# A minibinder against a Marinobacter DUF2384 protein

An arginine on one helix of the target, the DUF2384 domain-containing protein from Marinobacter, met the starting minibinder in two ways: it lay against hydrophobic side chains and formed a salt bridge with an aspartate. All structures and effects described here were predicted, and none came from binding measurements.

Target sequence: MECTEGPSPAVPVDKAAVALKGFRHIMVQWGCTEAEQKQLLGLSQTEFDELTADKSAGMSGQVLQRISYLMGIARALDALYPSDDRAAERICKPTTDEPFCGLSPLAFMLADPQEGPRLTRRYFDWKAMT

Starting binder: QSRRVEVEEYTDSNGNSVRVEYEVEDGKVKIRRITITAGGQTKTYEANIRVKEEDFHDFILLFLIDMEMQFGVPEFAALISLIL

The two are predicted to dock like this:
Amino acid sequence: MECTEGPSPAVPVDKAAVALKGFRHIMVQWGCTEAEQKQLLGLSQTEFDELTADKSAGMSGQVLQRISYLMGIARALDALYPSDDRAAERICKPTTDEPFCGLSPLAFMLADPQEGPRLTRRYFDWKAMT
Amino acid sequence: QSRRVEVEEYTDSNGNSVRVEYEVEDGKVKIRRITITAGGQTKTYEANIRVKEEDFHDFILLFLIDMEMQFGVPEFAALISLIL
């Protein structure tokens, strides 16, 4: 009862597993490499290796938040485009609009994993409303 | 042509519910509307999202997880638990 506890998961195990499955699906659709997947979640190599070794019990609330933003982006793209191929082309296409300023939305998020996903979701949510 | 209009609904013991209206088209599901009743309020989300039939329940879970993260409504956690 008085044993020192190891790290506690911030996210319940079954919720984390579903989120990770959704993240992997999006990564396939966008054609992201493992290096890009790690970078999008803002993880160290050790953290990413632990996550991909089916240790989703260690998923932080911050990682879940980033996955939630990515899910929202994917959902907005599905509303905007008739096929997964067109949606994937859009996320990879250089765009002059703010906040991307010439980067593709994917490259923008890779360059700023802390704010990039939130800003990108806001952009595409706005586009889907029009 | 074979076009099915379907409804899937999950309701917990407290009356919280998620109701998904969808069409099945050539082995894919086109989700048209998601209606959530929680905390005595009902909200409807329009959608035009295509998913494979095998991914339908995962999509519902992911949608609810996203709503929980963005809005912090505890009834979403209860619905997520029910569907998991």
């Amino acid at each position: 009862m008085e044993c020192t506890e190891g790290p506690s998961p911030a996210v319940p195990v079954d919720k984390a597993a579903v989120a990770l499955k959704g993240f992997r699906h999006i990564m396939v659709q966008w054609g992201c490499t493992e290096a890009e997947q790690k970078q999008l979640l803002g993880l160290s190599q050790t953290e990413f290796d632990e996550l991909t070794a089916d240790k989703s019990a260690g998923m932080s609330g911050q990682v879940l938040q980033r996955i939630s933003y990515l899910m929202g982006i994917a959902r907005a793209l599905d509303a905007l485009y008739p096929s997964d191929d067109r949606a994937a082309e859009r996320i990879c296409k250089p765009t002059t609009d703010e906040p991307f300023c010439g980067l593709s939305p994917l490259a923008f998020m890779l360059a700023d994993p802390q704010e990039g996903p939130r800003l990108t979701r806001r952009y595409f949510d706005w586009k889907a409303m029009t | 042509q074979s076009r099915r209009v379907e409804v899937e609904e999950y309701t917990d013991s407290n009356g919280n519910s998620v109701r998904v209206e969808y069409e099945v088209e050539d082995g894919k599901v086109k989700i048209r509307r998601i209606t959530i009743t929680a905390g005595g309020q009902t909200k409807t989300y329009e959608a035009n999202i295509r998913v494979k039939e095998e991914d339908f329940h995962d999509f519902i879970l992911l949608f609810l997880i996203d709503m929980e993260m963005q809005f912090g409504v505890p009834e979403f956690a209860a619905l997520i638990s029910l569907i998991l």

The arginine was target R75, and its binder partners were I49, F59, F63 and D66. Each mutant was compared with the parent sequence, meaning the best design up to that point.

## Around target R75

N48->F/R50->Q/D66->E/M69->L was strongly disfavored by the calculation, and the binder could not be placed reliably. In the parent sequence, binder R50 had hydrogen-bonded to the backbone of target Y81, while D66 had bonded to target S68, R75 and R121. Glutamate keeps the charge but holds it farther out, which may have upset that network, though no single change could be blamed.

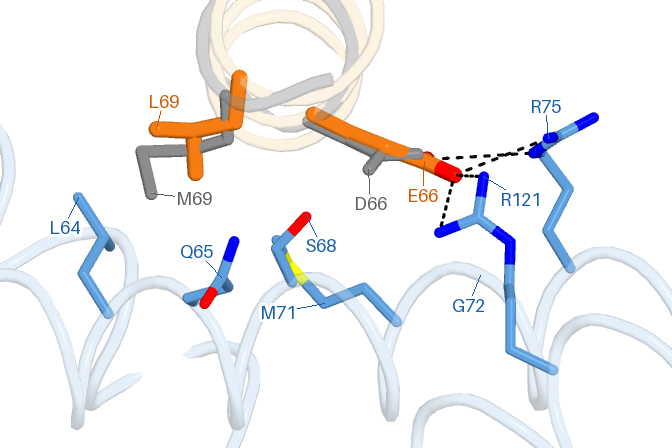
D66->E and M69->L near target L64, Q65, S68, R75 and R121, with old side chains gray, new ones orange and target residues blue. Here and below, any dashes link polar atoms that lie close in one sampled model; the description keeps to bonds found in a majority of the models.

K28->R/A47->V/I49->L/L61->I was a better predicted binder and became the parent sequence. Binder R28 gained a salt bridge with target D84, and V47 reached target R75, where alanine had made no lasting contact. L49 touched target A74 as well as R75, while I61 stayed on target V18. Binder backbone hydrogen bonds also appeared, from E46 to target R75 and from R50 to target D78. This closer fit along the strands probably outweighed a few contacts lost by the helix.

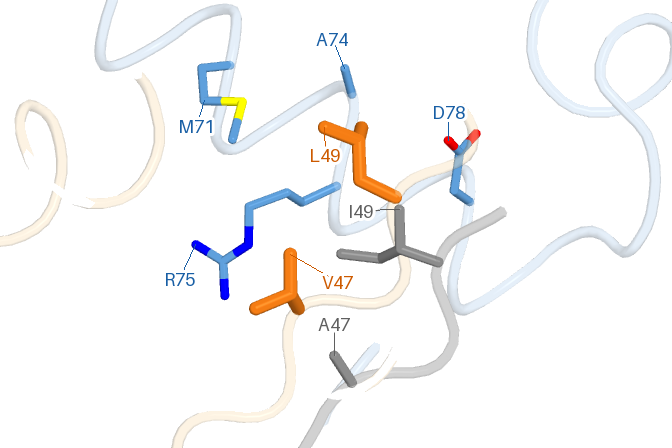
I49->L and A47->V beside target M71, A74, R75 and D78.

## The face of the binder's first helix

F59->E/I65->W had a large negative predicted effect and left no dependable model of the complex. Binder F59 had rested on target G22 and H25, and I65 on target K15 and L64. Glycine leaves room for a ring to lie close to a helix, a role that glutamate fills poorly. Tryptophan may also have been too bulky at 65.

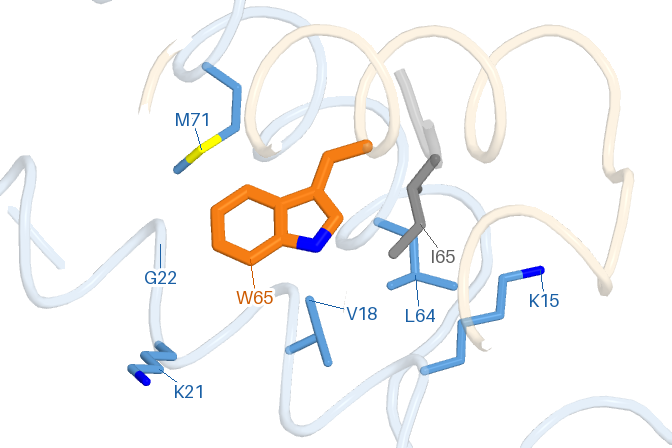
I65->W among target K15, V18, L64 and M71.

The calculation ranked F59->Y/D66->K/E68->Q far lower, again without settling on a binding arrangement. Binder D66 had paired with target R121, and E68 with target K15. Reversing one charge and neutralizing the other plausibly replaced attraction with repulsion. The effect of the tyrosine's added hydroxyl could not be separated from this.

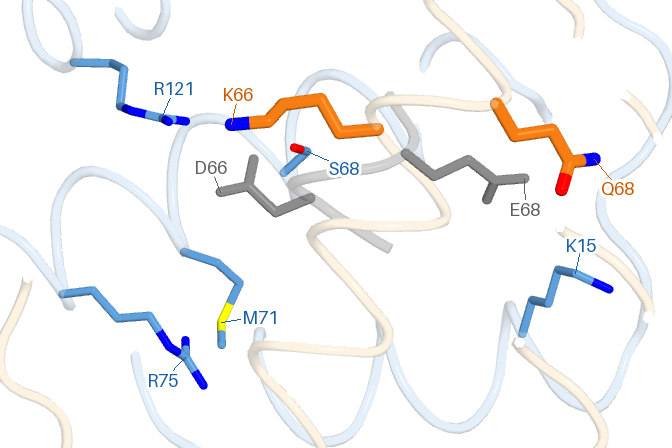
D66->K and E68->Q near target K15, S68, R75 and R121.

D55->Y/L62->A was a much poorer predicted binder. Binder Y55 lay against target H25, which the aspartate had only grazed. However, L62 had spanned target A19 and M71, and alanine kept only M71. Shortening this central side chain probably left a cavity, and several strand contacts disappeared too.

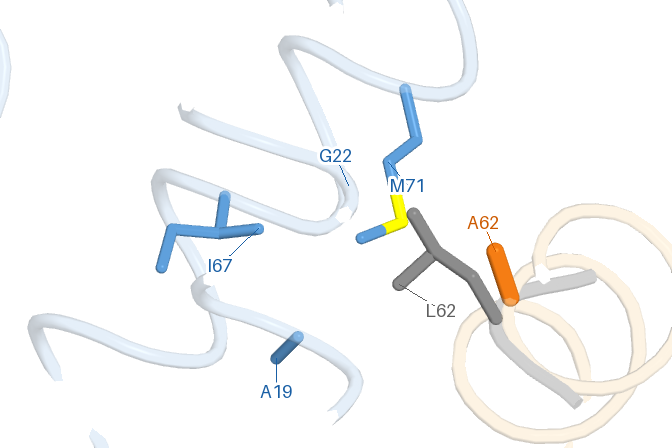
L62->A facing target A19, G22, I67 and M71.

## The strands and the adjoining helix

The predicted effect of R3->E/V47->A was negative. Binder position 3 had no lasting target contact with either residue. Alanine at 47 lost the valine's contact with target R75, and the neighboring E46 lost its backbone bond to that arginine. Valine's extra methyl groups may have steadied this edge by covering the nonpolar stem of R75.

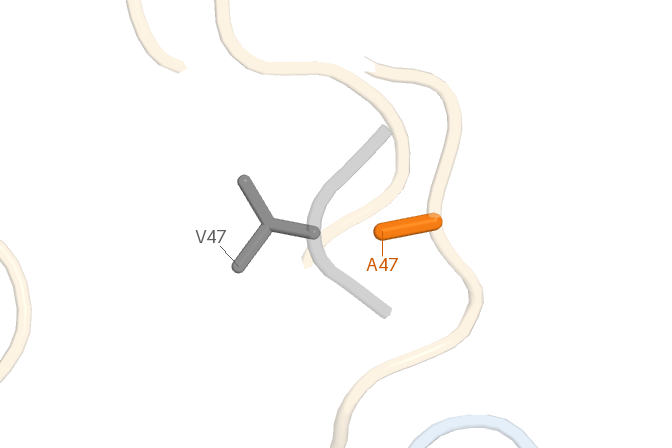
V47->A with the old binder overlaid on the new pose and no target residue near enough to draw.

L49->E/F59->L was computed to be highly unfavorable. Binder L49 had covered target A74 and R75, and F59 had covered target G22 and H25, but neither replacement held a contact. Even next to an arginine, glutamate formed no salt bridge, suggesting that position 49 needed nonpolar surface. Binder R28 also lost its pairing with target D84.

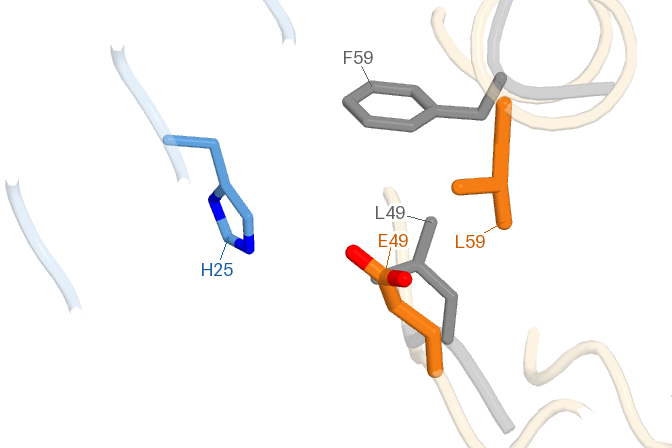
L49->E and F59->L with target H25, the old binder overlaid on the new pose.

V47->I/D55->T/I65->M/L84->Q ranked far below the parent sequence. Binder I47 still touched target R75, T55 lost a marginal contact with target H25, and M65 kept target K15 while exchanging L64 for V18. Binder Q84 gave up the leucine's contact with target D14. Small losses may have added up, but the contacts did not clearly explain so large a drop.

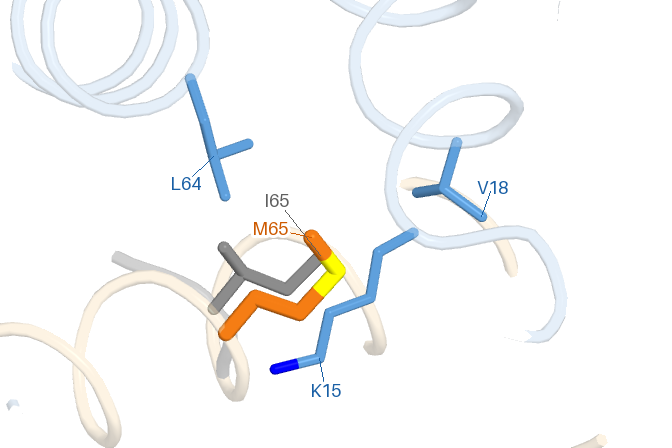
I65->M beside target K15, V18 and L64.

The calculation heavily disfavored V51->A/K52->E/F59->A/F63->L. Binder positions 51 and 52 had contributed little direct contact. The two phenylalanines had done more, F59 against target G22 and H25 and F63 against target M71 and R75. Their smaller replacements held none of these contacts, so a hollowed hydrophobic center was the likeliest cause.

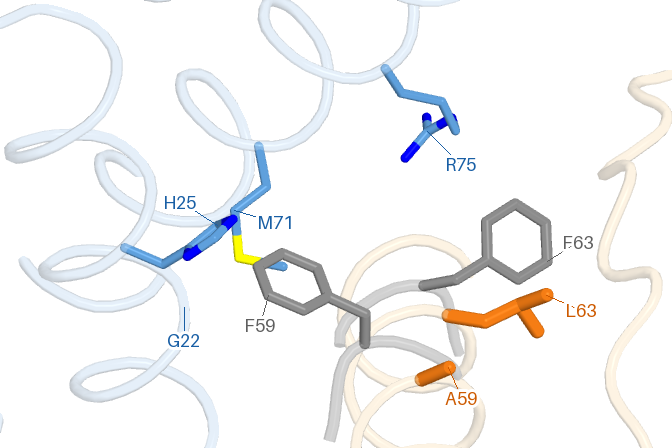
F59->A and F63->L opposite target G22, H25, M71 and R75.

## Along the helix and beside target A79

I60->V/M69->L had a positive predicted effect, and both changes were carried forward. Binder position 60 stayed out of contact with the target, and L69 touched target L64 and Q65 just as methionine had. Binder D66 gained a contact with target M71. The less flexible leucine or altered packing within the binder may have helped, but the contacts offered little explanation.

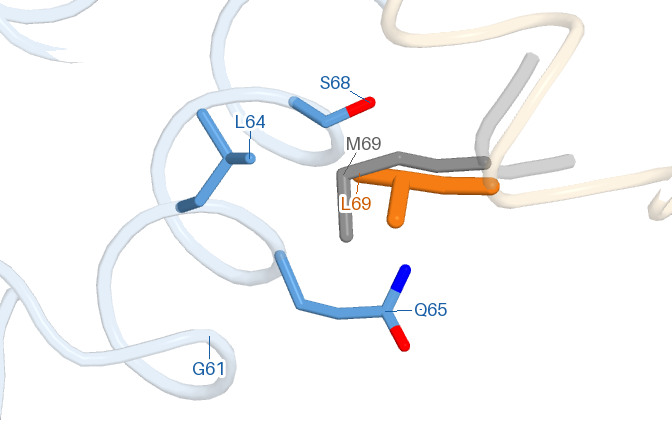
M69->L beside target G61, L64, Q65 and S68.

N48->R/F59->Q/I61->L/L62->E proved a far poorer predicted binder. Binder R48 and L61 kept their predecessors' contacts with target A79 and V18, respectively. Q59 lost target G22 and H25, and E62 lost target A19 while remaining against M71. Polar groups are costly to bury without partners, which probably made these two substitutions a poor match for the largely nonpolar patch.

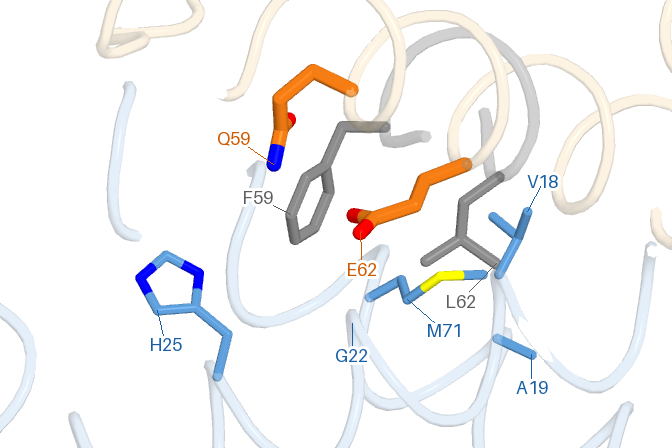
L62->E and F59->Q facing target V18, A19, G22, H25 and M71.

For N48->Q/L49->F/L69->T/I80->L, the predicted effect was strongly negative. Binder Q48 loosened the contact with target A79, T69 exchanged target L64 for S68, and position 80 still only brushed target K15. F49 reached target D78 in addition to A74 and R75. Its bulk may have displaced its neighbors, since binder E46 lost its bond to target R75 and F63 lost target M71.

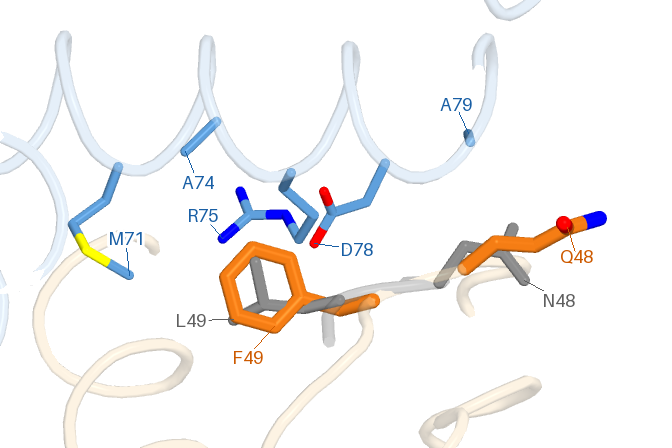
L49->F and N48->Q near target M71, A74, R75, D78 and A79.

## The rim of the interface

K30->R/A77->E ranked about level with the parent sequence and was not kept. Neither binder position had made a lasting contact before. R30 now hydrogen-bonded to the backbone of target D78, and E77 formed a salt bridge with target K15. Such bonds at a rim compete with water, which may be why they added no clear benefit.

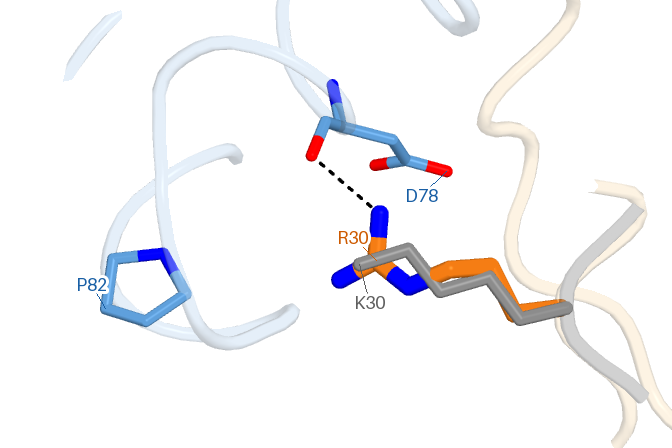
K30->R near target D78 and P82.

Y45->Q/F71->Q/A77->E was computed to be very unfavorable. Binder E77 again paired with target K15, Q45 grazed target R75, and Q71 made no lasting contact. Neither aromatic residue had held the target directly, yet binder L49 lost target R75 and R50 lost contacts with target D78. The rings may have supported the binder's own fold.

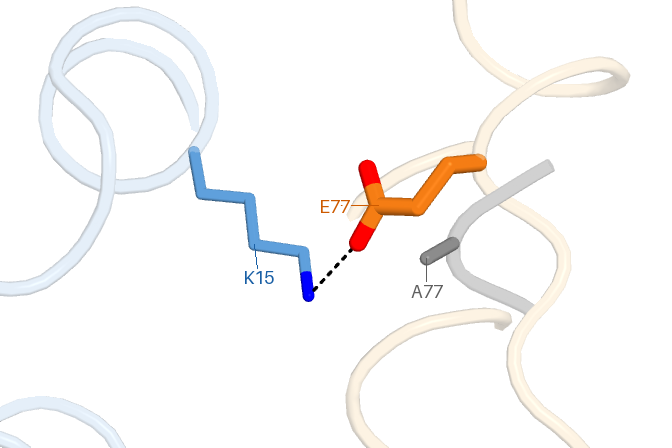
A77->E with target K15, the old binder overlaid on the new pose.

## Target H25 and the neighboring surface

The calculation favored V51->A/D55->F/D58->E, which became the parent sequence. Binder position 51 remained marginal, but F55 settled against target H25, where aspartate had made no lasting contact. The longer E58 kept the salt bridge with target K21 and added packing against K21 and V18. Binder K52 also gained a backbone bond to target H25, and F59 reached target I26. Broader coverage of this helix probably explained the gain. It also suggested that L62->A, rather than the ring at 55, had harmed the earlier tyrosine mutant.

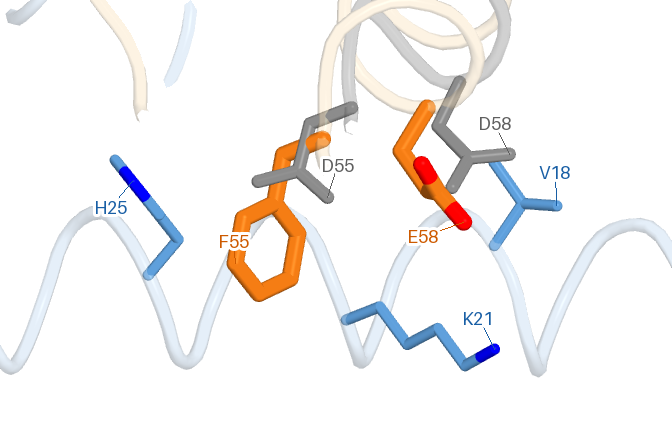
D58->E and D55->F against target V18, K21 and H25.

K30->R/Y45->Q ranked much lower. Binder R30 only skimmed target D78, and Q45 lost the tyrosine's faint contact with target R75, too little to explain the drop. K30->R had been tolerated in an earlier mutant, whereas both mutants containing Y45->Q fared badly. That pointed to a structural role for the tyrosine, although it was never changed alone.

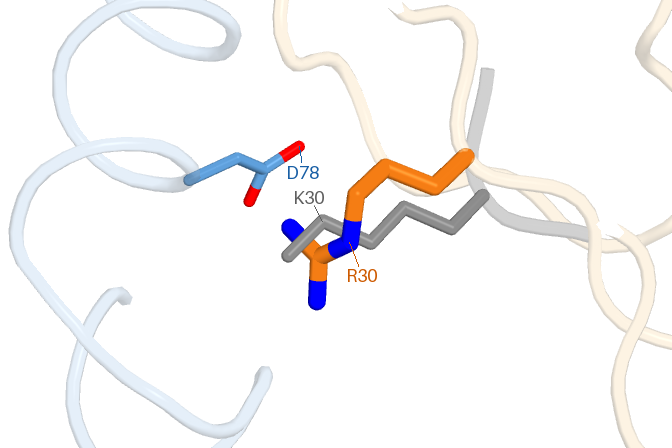
K30->R near target D78.

K52->H/L62->F/E68->D had a sharply negative predicted effect. Binder D68 kept the salt bridge with target K15, but H52 lost the backbone bond to target H25. F62 retained target A19 and M71, left G22, and reached I67 and S68. The larger ring may have shifted the binder, since R28, E46 and L49 lost contacts with target D84, R75 and A74, respectively.

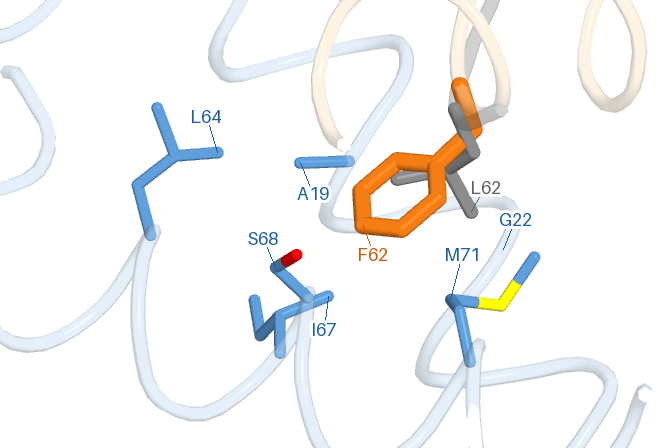
L62->F among target A19, G22, L64, I67, S68 and M71.

N48->Y/K52->N/E58->W/D66->Y was strongly disfavored by the calculation and yielded no trustworthy placement. Binder N48 had touched target A79, and K52 had bonded to target H25. E58 and D66 had formed salt bridges with target K21 and R121, respectively. Replacing both acids with large rings removed those charge pairs and probably crowded the interface.

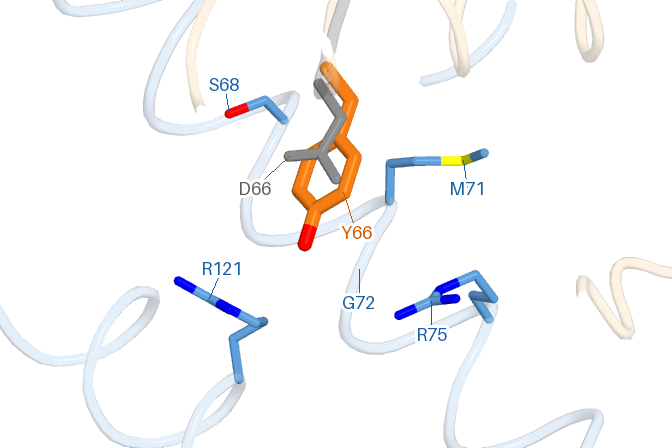
D66->Y near target S68, M71, G72, R75 and R121.

## What the target wanted from a binder

The best design combined K28->R/A47->V/I49->L/L61->I, I60->V/M69->L and V51->A/D55->F/D58->E. It ranked far higher than the starting binder and had a confidently predicted interface.

Final binder: QSRRVEVEEYTDSNGNSVRVEYEVEDGRVKIRRITITAGGQTKTYEVNLRAKEEFFHEFVILFLIDMELQFGVPEFAALISLIL

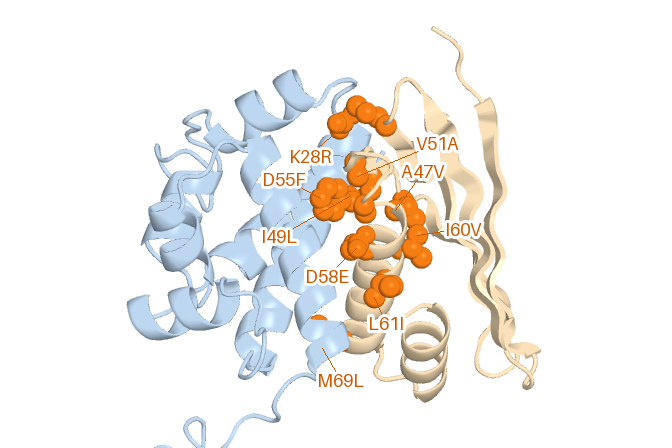
The whole final complex, with the target pale blue, the binder pale orange and side chains that differ from the start as orange spheres.

Because changes came in groups, the preferences at single positions remained inferences. The predictions favored a closely fitted hydrophobic center, with binder F59 over target G22, H25 and I26, and L62 against target A19, G22 and M71. Aliphatic side chains at binder 61, 65, 69 and 84 extended this surface, and F55 covered target H25. Binder V47 and L49 lay against target R75, beside a backbone bond from E46.

Around that center, the predictions favored complementary charges. Binder E58, D66 and E68 paired with target K21, R121 and K15, respectively, while binder R28 and R50 met the acidic loop region at target D84, with R50 also bonding to D78.

The calculation disfavored mutants that replaced F59 or D66, made positions 49 or 62 charged or bulkier, or shortened 47 or 62. It also disfavored those that removed aromatic residues at 45, 63 or 71, even where these had little contact with the target. Extra polar bonds at the rim brought no clear predicted gain.